# Fitting a nanobody to archaeal RNA polymerase subunit H

A lysine on a helix of archaeal DNA-directed RNA polymerase subunit H offers a binder two kinds of surface: a greasy stem and a positively charged tip. Beside it lie a methionine and the exposed edge of a strand. Our binder for this site is a 119-residue nanobody.

Target sequence: MHILQPKHTKISEKDAEELLRKMNISKAQLPKILSTDVGLPEGCNIGDIIKIDRKSGVYFRVVV

Starting nanobody: QVQLQESGGGLVQAGGSLRLSCAASGSDEIMNYMGWYRQAPGKLRELVAAIRIDGSTEYADSVKGRFTISRDNAKNTVYLQMNSLKAEDTAVYYCNAVLFTPDELAEYWGQGTQVTVSS

Backbone model:
Amino acid sequence: MHILQPKHTKISEKDAEELLRKMNISKAQLPKILSTDVGLPEGCNIGDIIKIDRKSGVYFRVVV
Amino acid sequence: QVQLQESGGGLVQAGGSLRLSCAASGSDEIMNYMGWYRQAPGKLRELVAAIRIDGSTEYADSVKGRFTISRDNAKNTVYLQMNSLKAEDTAVYYCNAVLFTPDELAEYWGQGTQVTVSS
């Protein structure tokens, strides 16, 4: 099987900058995901932006 | 769940006009950002025009003065009026929308609508 939770991907710095620019927001305004979250991909650091792929849409959170 | 439905694409002669529409259904929330990107064969996807919930707009340099973006918040719909069309405007046009709430930032893409400008 079987993927039991949505795919989490760290996005590049370029893509993160574009997301923040298009929304006219800072990282501090993003929804959060804890650095201890078991869904995180390897090599994530605090401040990284995570893309979460769900059937309902693509969601973004910042690692804290 | 949010869905984006594009309409208004097609074949048009150079110098002509088209109006694209993209309606976001499946949410009562007003999208914080709605816009249009395009991709021609062999090229990277590029921003064409976008409009934010506060009414601020942004345009690619190549379309300034020819294209106008607008939105109807009550319908959660964005429009792109494309005038003085050129062959280089030929591309698949994708609607893009972002919903931003205290709990989630979510991005949605349409399936795309073909715009073809003939000489």

Nothing here has been made or assayed, so every structure and outcome is a computed prediction. Numbering runs sequentially along each chain rather than following an antibody scheme.

At the start, the nanobody's CDR1 and CDR2 meet target R21, K22 and M23, while CDR3 reaches from that helix to the strand spanning target G57 to R61. Each candidate adds substitutions to the incumbent, the best design so far, and is compared with it. Substitutions always refer to the binder.

## L105->I and Y108->S

Predicted binding after L105->I and Y108->S is sharply reduced. Both positions lie in CDR3. Isoleucine keeps the backbone hydrogen bond to target F60 and still touches L30, but packs against P31 instead of F60. Serine gives up the tyrosine's contact with target G57. Either loss could loosen the hold on the strand, and the starting design stays.

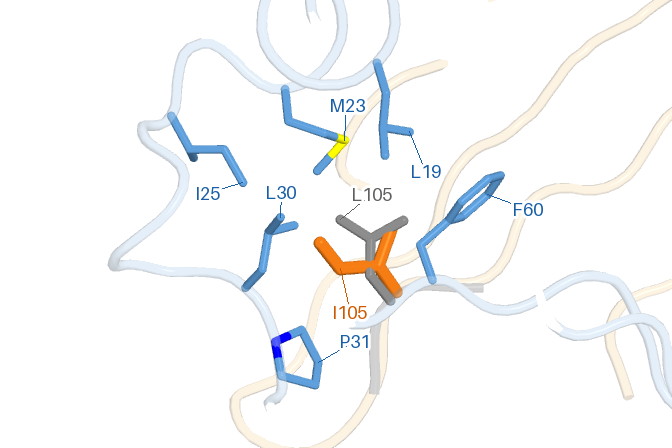
L105->I near target L30, P31 and F60, with the old side chain in gray, the new one in orange and target residues in blue. Throughout, dashed lines are the polar contacts of just the one model drawn; only those that persist from model to model count as bonds in the text.

## V98->D and A106->R

The predicted affinity of the V98->D, A106->R variant decreases steeply. In the incumbent, these CDR3 residues rest on target M23 and Y59, respectively. The candidate yields no reliable model of the complex, so its contacts are unknown. Burying a charged aspartate against methionine is one plausible cost.

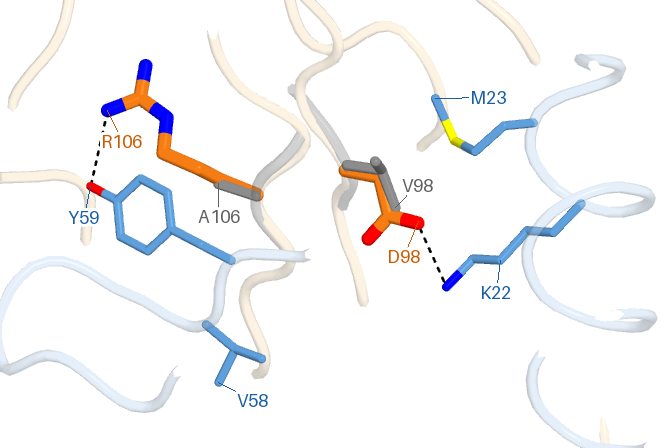
V98->D and A106->R beside target K22, M23, V58 and Y59.

## Y33->T and F100->V

With Y33->T and F100->V installed, the nanobody is expected to be a far inferior binder. Y33 in CDR1 covers target K22 and M23, and F100 in CDR3 covers M23, I25 and Q29. Again the binding pose is uncertain. Shrinking both aromatics may leave too little surface against the helix.

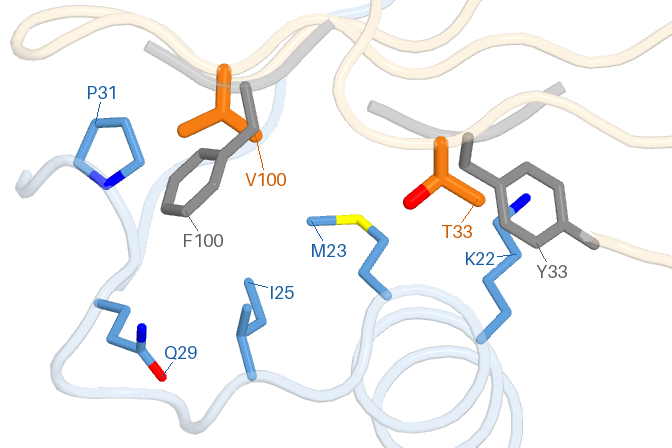
Y33->T and F100->V around target K22, M23, I25 and Q29.

## I30->R and V98->L

Modelled binding after I30->R and V98->L improves. Position 30 in CDR1 makes no lasting contact with either side chain. Valine at 98 touches only target M23, whereas the longer leucine also reaches L19 and K22. Binder L105 gains L19 too, and R52 adds a hydrogen bond to the target's R21 backbone. Fuller hydrophobic packing is the likely explanation, although V98->L is never tried alone. Both substitutions enter the incumbent.

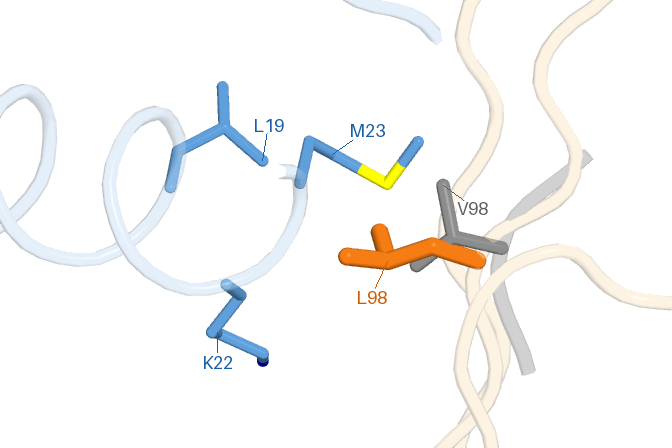
V98->L against target L19, K22 and M23.

## Y33->W and F100->L

The Y33->W, F100->L variant's computed affinity increases. Tryptophan lies against target K22, as tyrosine does in the incumbent. Leucine at 100 keeps M23 but trades I25 and Q29 for P31, whose nonpolar ring suits an aliphatic partner. Binder L105 also reaches P31, and E104 gains a salt bridge to target R54. The credit cannot be divided, and both substitutions carry forward.

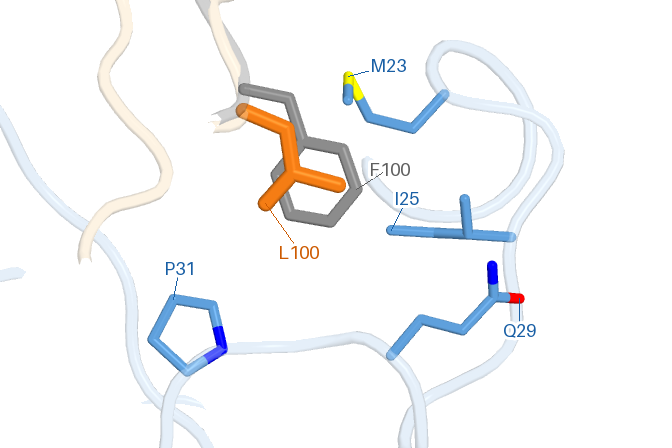
F100->L among target M23, I25, Q29 and P31.

## L100->Y and E104->T

With L100->Y and E104->T, the model predicts an inferior binder. Tyrosine returns to target I25 and Q29 and hydrogen-bonds to the Q29 backbone, but leaves P31. Threonine at 104 in CDR3 still touches target Y59 but lacks the charge to pair with R54. The new hydrogen bond apparently does not repay these losses.

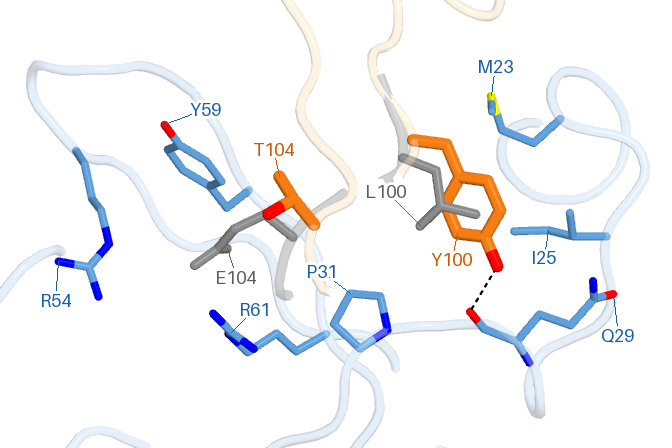
L100->Y and E104->T with target Q29, P31, R54 and Y59.

## R52->G and L98->A

After R52->G and L98->A, predicted binding is greatly reduced. R52 in CDR2 hydrogen-bonds to the backbone of target R21 and K22, and glycine has no side chain to do so. Alanine at 98 retains M23 but falls short of L19 and K22. Binder Y37 also loses its hydrogen bond to K22. Together, the truncations seem to hollow out the interface along the helix.

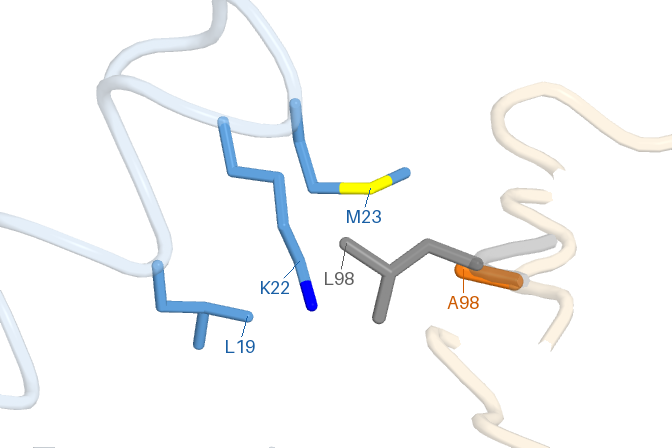
L98->A facing target L19, K22 and M23.

## W33->Y and L98->Y

The W33->Y, L98->Y variant's predicted affinity decreases. Position 33 stays on target K22, and tyrosine at 98 keeps leucine's partners while adding a hydrogen bond to K22. However, binder E107 loses its salt bridge to that lysine, R52 releases the R21 backbone, and L100 leaves M23. The ring at 98 may crowd its neighbors, a reminder to look beyond the substituted residue.

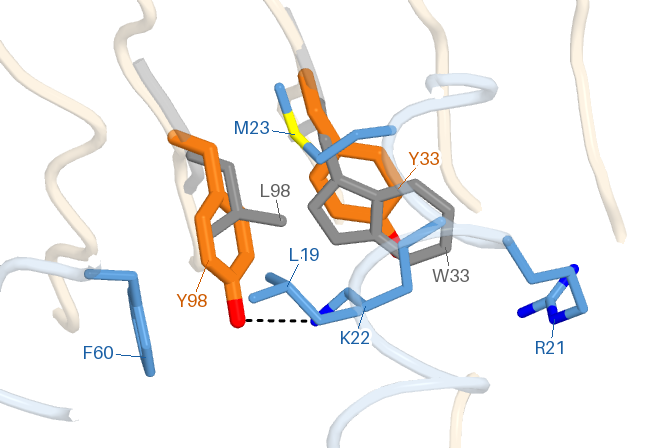
W33->Y and L98->Y near target L19, R21, K22 and M23.

## N32->R and W33->Q

With N32->R and W33->Q in CDR1, the nanobody is modelled as a much poorer binder. Arginine keeps the contact with target M23 and adds a hydrogen bond to the N24 backbone. Glutamine only grazes K22 and M23, while binder N96 loses its hydrogen bond to K22 and L98 slips off L19. An aromatic face at 33 may help hold the lysine's stem in place.

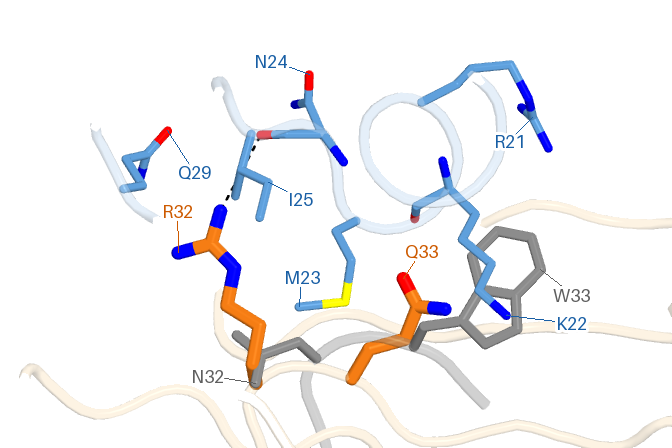
N32->R and W33->Q beside target K22, M23 and N24.

## E107->M and Y108->K

Computed binding after E107->M and Y108->K is reduced. Methionine preserves the CDR3 backbone hydrogen bond to target V58 and packs against V58 and F60, but forfeits the salt bridge to K22. Position 108 only brushes the target before and after. The missing charge pair is the likelier cause.

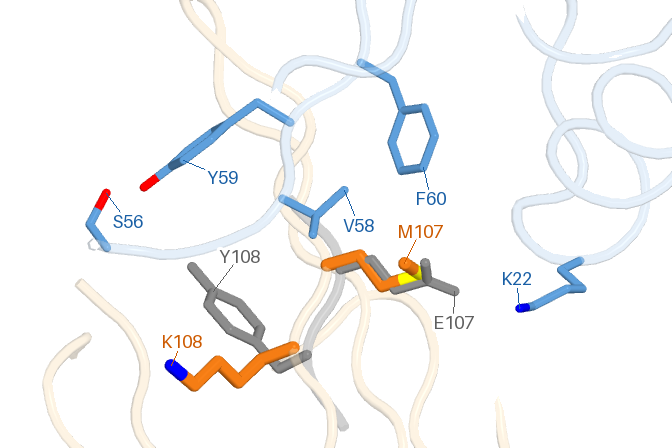
E107->M and Y108->K with target K22, S56, V58 and F60.

## R52->K and E107->K

The R52->K, E107->K variant's modelled affinity decreases sharply. Lysine at 52 keeps the charge but not the backbone hydrogen bonds, suggesting that arginine's broad guanidinium group matters. Lysine at 107 still pairs with the target's V58 backbone, yet replaces attraction to K22 with a like charge. Binder N96 lets go of K22 as well.

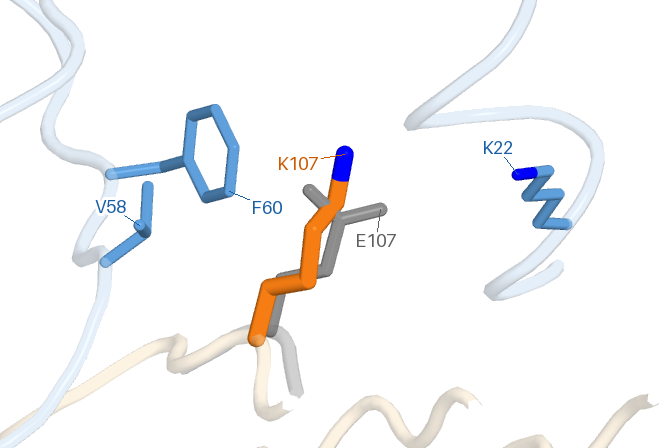
E107->K near target K22, V58 and F60.

## L100->R and D103->S

With L100->R and D103->S, the prediction is a roughly equivalent binder. Arginine keeps target M23, presumably through its aliphatic stem, and exchanges P31 for a hydrogen bond to the Q29 backbone. Position 103 in CDR3 only skims target P31 and R61 with either residue. These positions appear to allow some variety, but without a gain the incumbent stands.

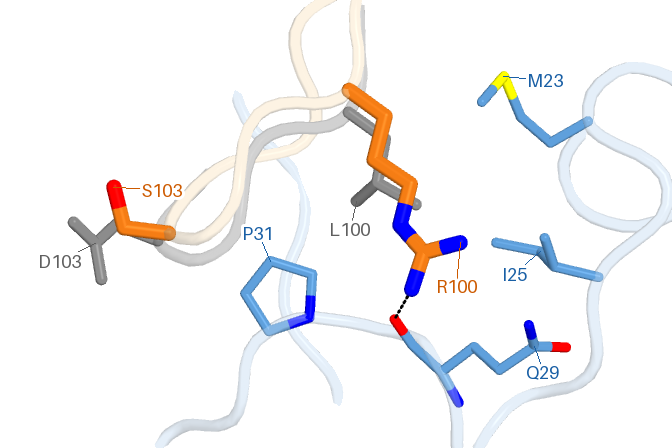
L100->R and D103->S near target M23, Q29 and P31.

## D103->N and L105->I

Predicted binding after D103->N and L105->I is strongly reduced. Asparagine's backbone gains a hydrogen bond to target R61, and isoleucine keeps all of leucine's partners: L19, M23, L30, P31 and F60. Binder L100 loses M23, but the contacts do not explain so large a drop. Both candidates with L105->I fare badly, hinting that branching next to the backbone fits poorly here.

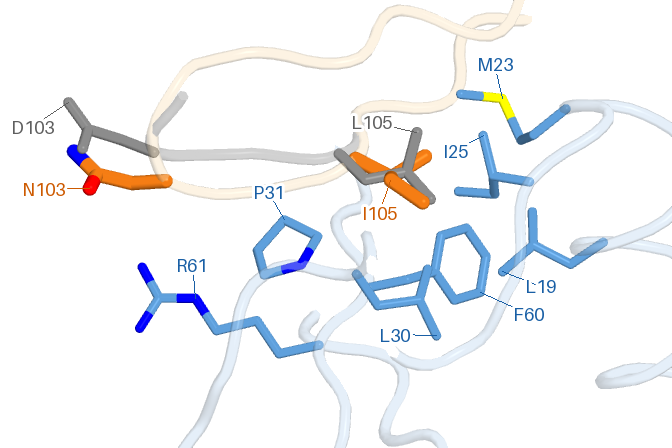
D103->N and L105->I among target L19, M23, L30, F60 and R61.

## W33->Y and A106->W

The W33->Y, A106->W variant's predicted affinity increases. Position 33 regains its original tyrosine and remains on target K22. Alanine at 106 touches only target Y59, while tryptophan spreads across G57, V58 and Y59. Glycine's lack of a side chain plausibly leaves room for the flat ring. That added surface probably drives the gain, despite the loss of a few contacts, including binder E104's bridge to target R54. This pair joins the incumbent.

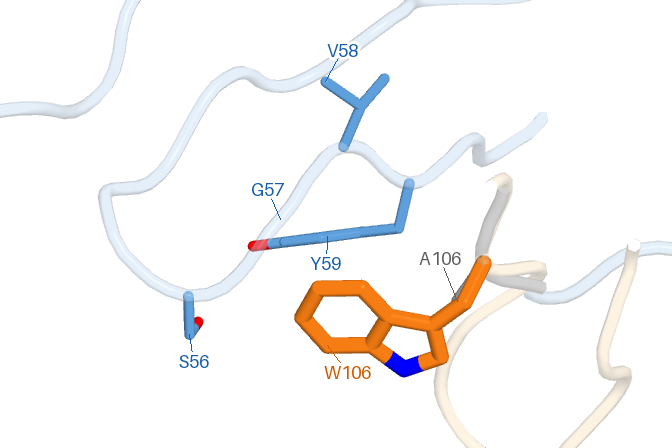
A106->W over target G57, V58 and Y59.

## L98->I and P102->V

With L98->I and P102->V, the nanobody is expected to bind far more weakly. Isoleucine keeps target K22 and M23 but misses L19, and binder L105 loses L19 and L30. Valine at 102 drops proline's faint contact with target P31. Proline also stiffens a loop, so either altered packing at 98 or a looser CDR3 could be responsible.

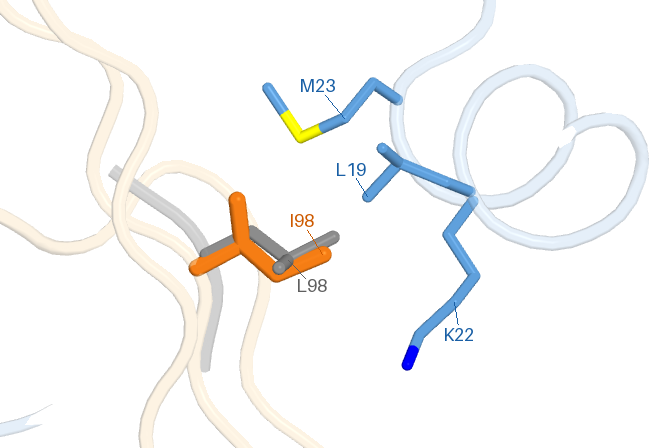
L98->I beside target L19, K22 and M23.

## Y33->R and L105->Y

Modelled binding after Y33->R and L105->Y is severely reduced. No trustworthy pose emerges, leaving only the incumbent's contacts to reason from. Arginine would put a positive charge beside target K22, and tyrosine may be too bulky and polar for the space that L105 fills among target L19, M23, L30 and F60.

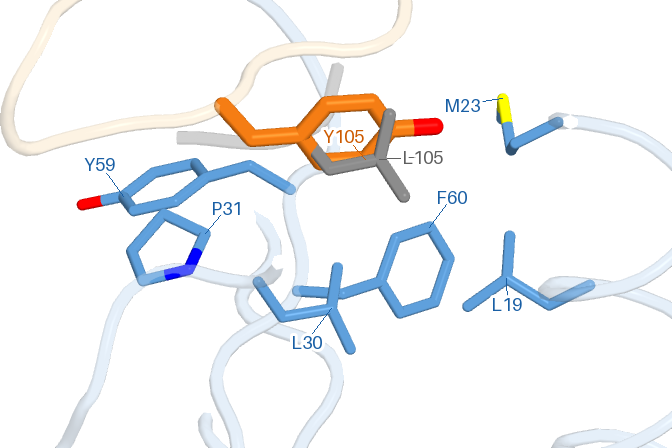
L105->Y amid target L19, M23, L30 and F60.

## R52->L and L98->G

The R52->L, L98->G variant's computed affinity decreases greatly. Leucine at 52 rests on target K22 and N24 but cannot supply arginine's hydrogen bonds. Glycine at 98 all but abandons the helix, and binder L100 loses M23 and P31. New contacts from binder Y33 and Y37 evidently fail to compensate.

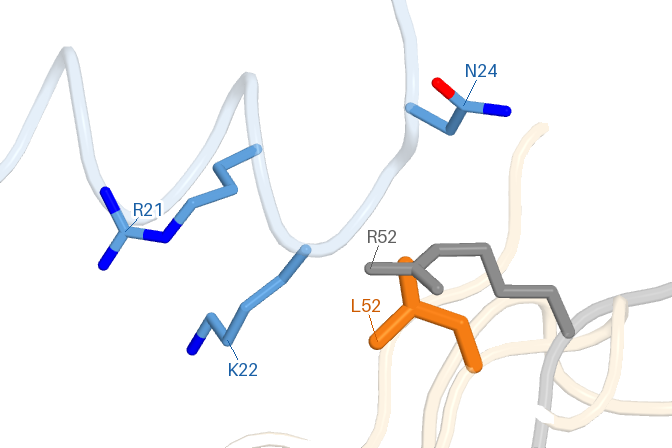
R52->L next to target R21, K22 and N24.

## The resulting nanobody

The best design is the incumbent formed by W33->Y and A106->W. Relative to the start, it carries I30->R, V98->L, F100->L and A106->W. It is predicted to bind far better, and its interface is modelled with confidence.

Final sequence: QVQLQESGGGLVQAGGSLRLSCAASGSDERMNYMGWYRQAPGKLRELVAAIRIDGSTEYADSVKGRFTISRDNAKNTVYLQMNSLKAEDTAVYYCNALLLTPDELWEYWGQGTQVTVSS

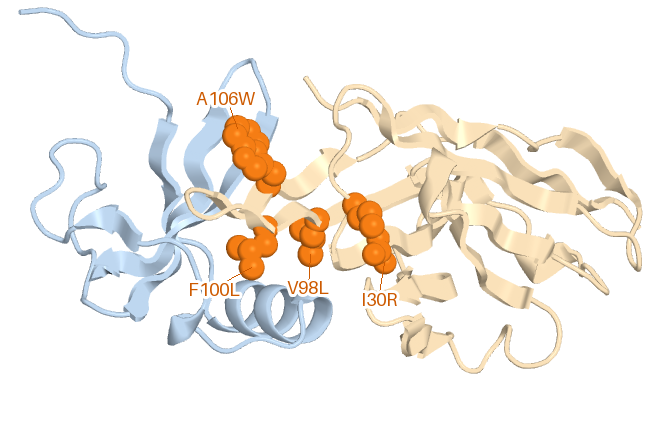
The final complex, with the target in pale blue, the nanobody in pale orange and side chains that differ from the start as orange spheres.

## What this target wants

Because substitutions come in pairs, preferences at single positions are inferences. The predictions favor leucine at binder positions 98 and 105, covering target L19 and M23 and, from 105, L30 and F60. Candidates with smaller, aromatic or isoleucine replacements all fare worse. Position 100 is more tolerant, with leucine retained and arginine about level.

Around target K22, they favor tyrosine or tryptophan at binder position 33 against the stem, with N96 and a negative E107 meeting the tip. Binder R52 is worth keeping for its backbone hydrogen bonds, despite the like charge of target R21, which pairs with binder E58.

Along the strand, they favor backbone pairing from binder positions 105 and 107, tryptophan at 106 across target G57 to Y59, and an acidic 104 near target R54 or R61. They disfavor positive charge at 33 or 107, truncating the side chains that face the helix, and gaining a hydrogen bond at the expense of existing packing or a salt bridge.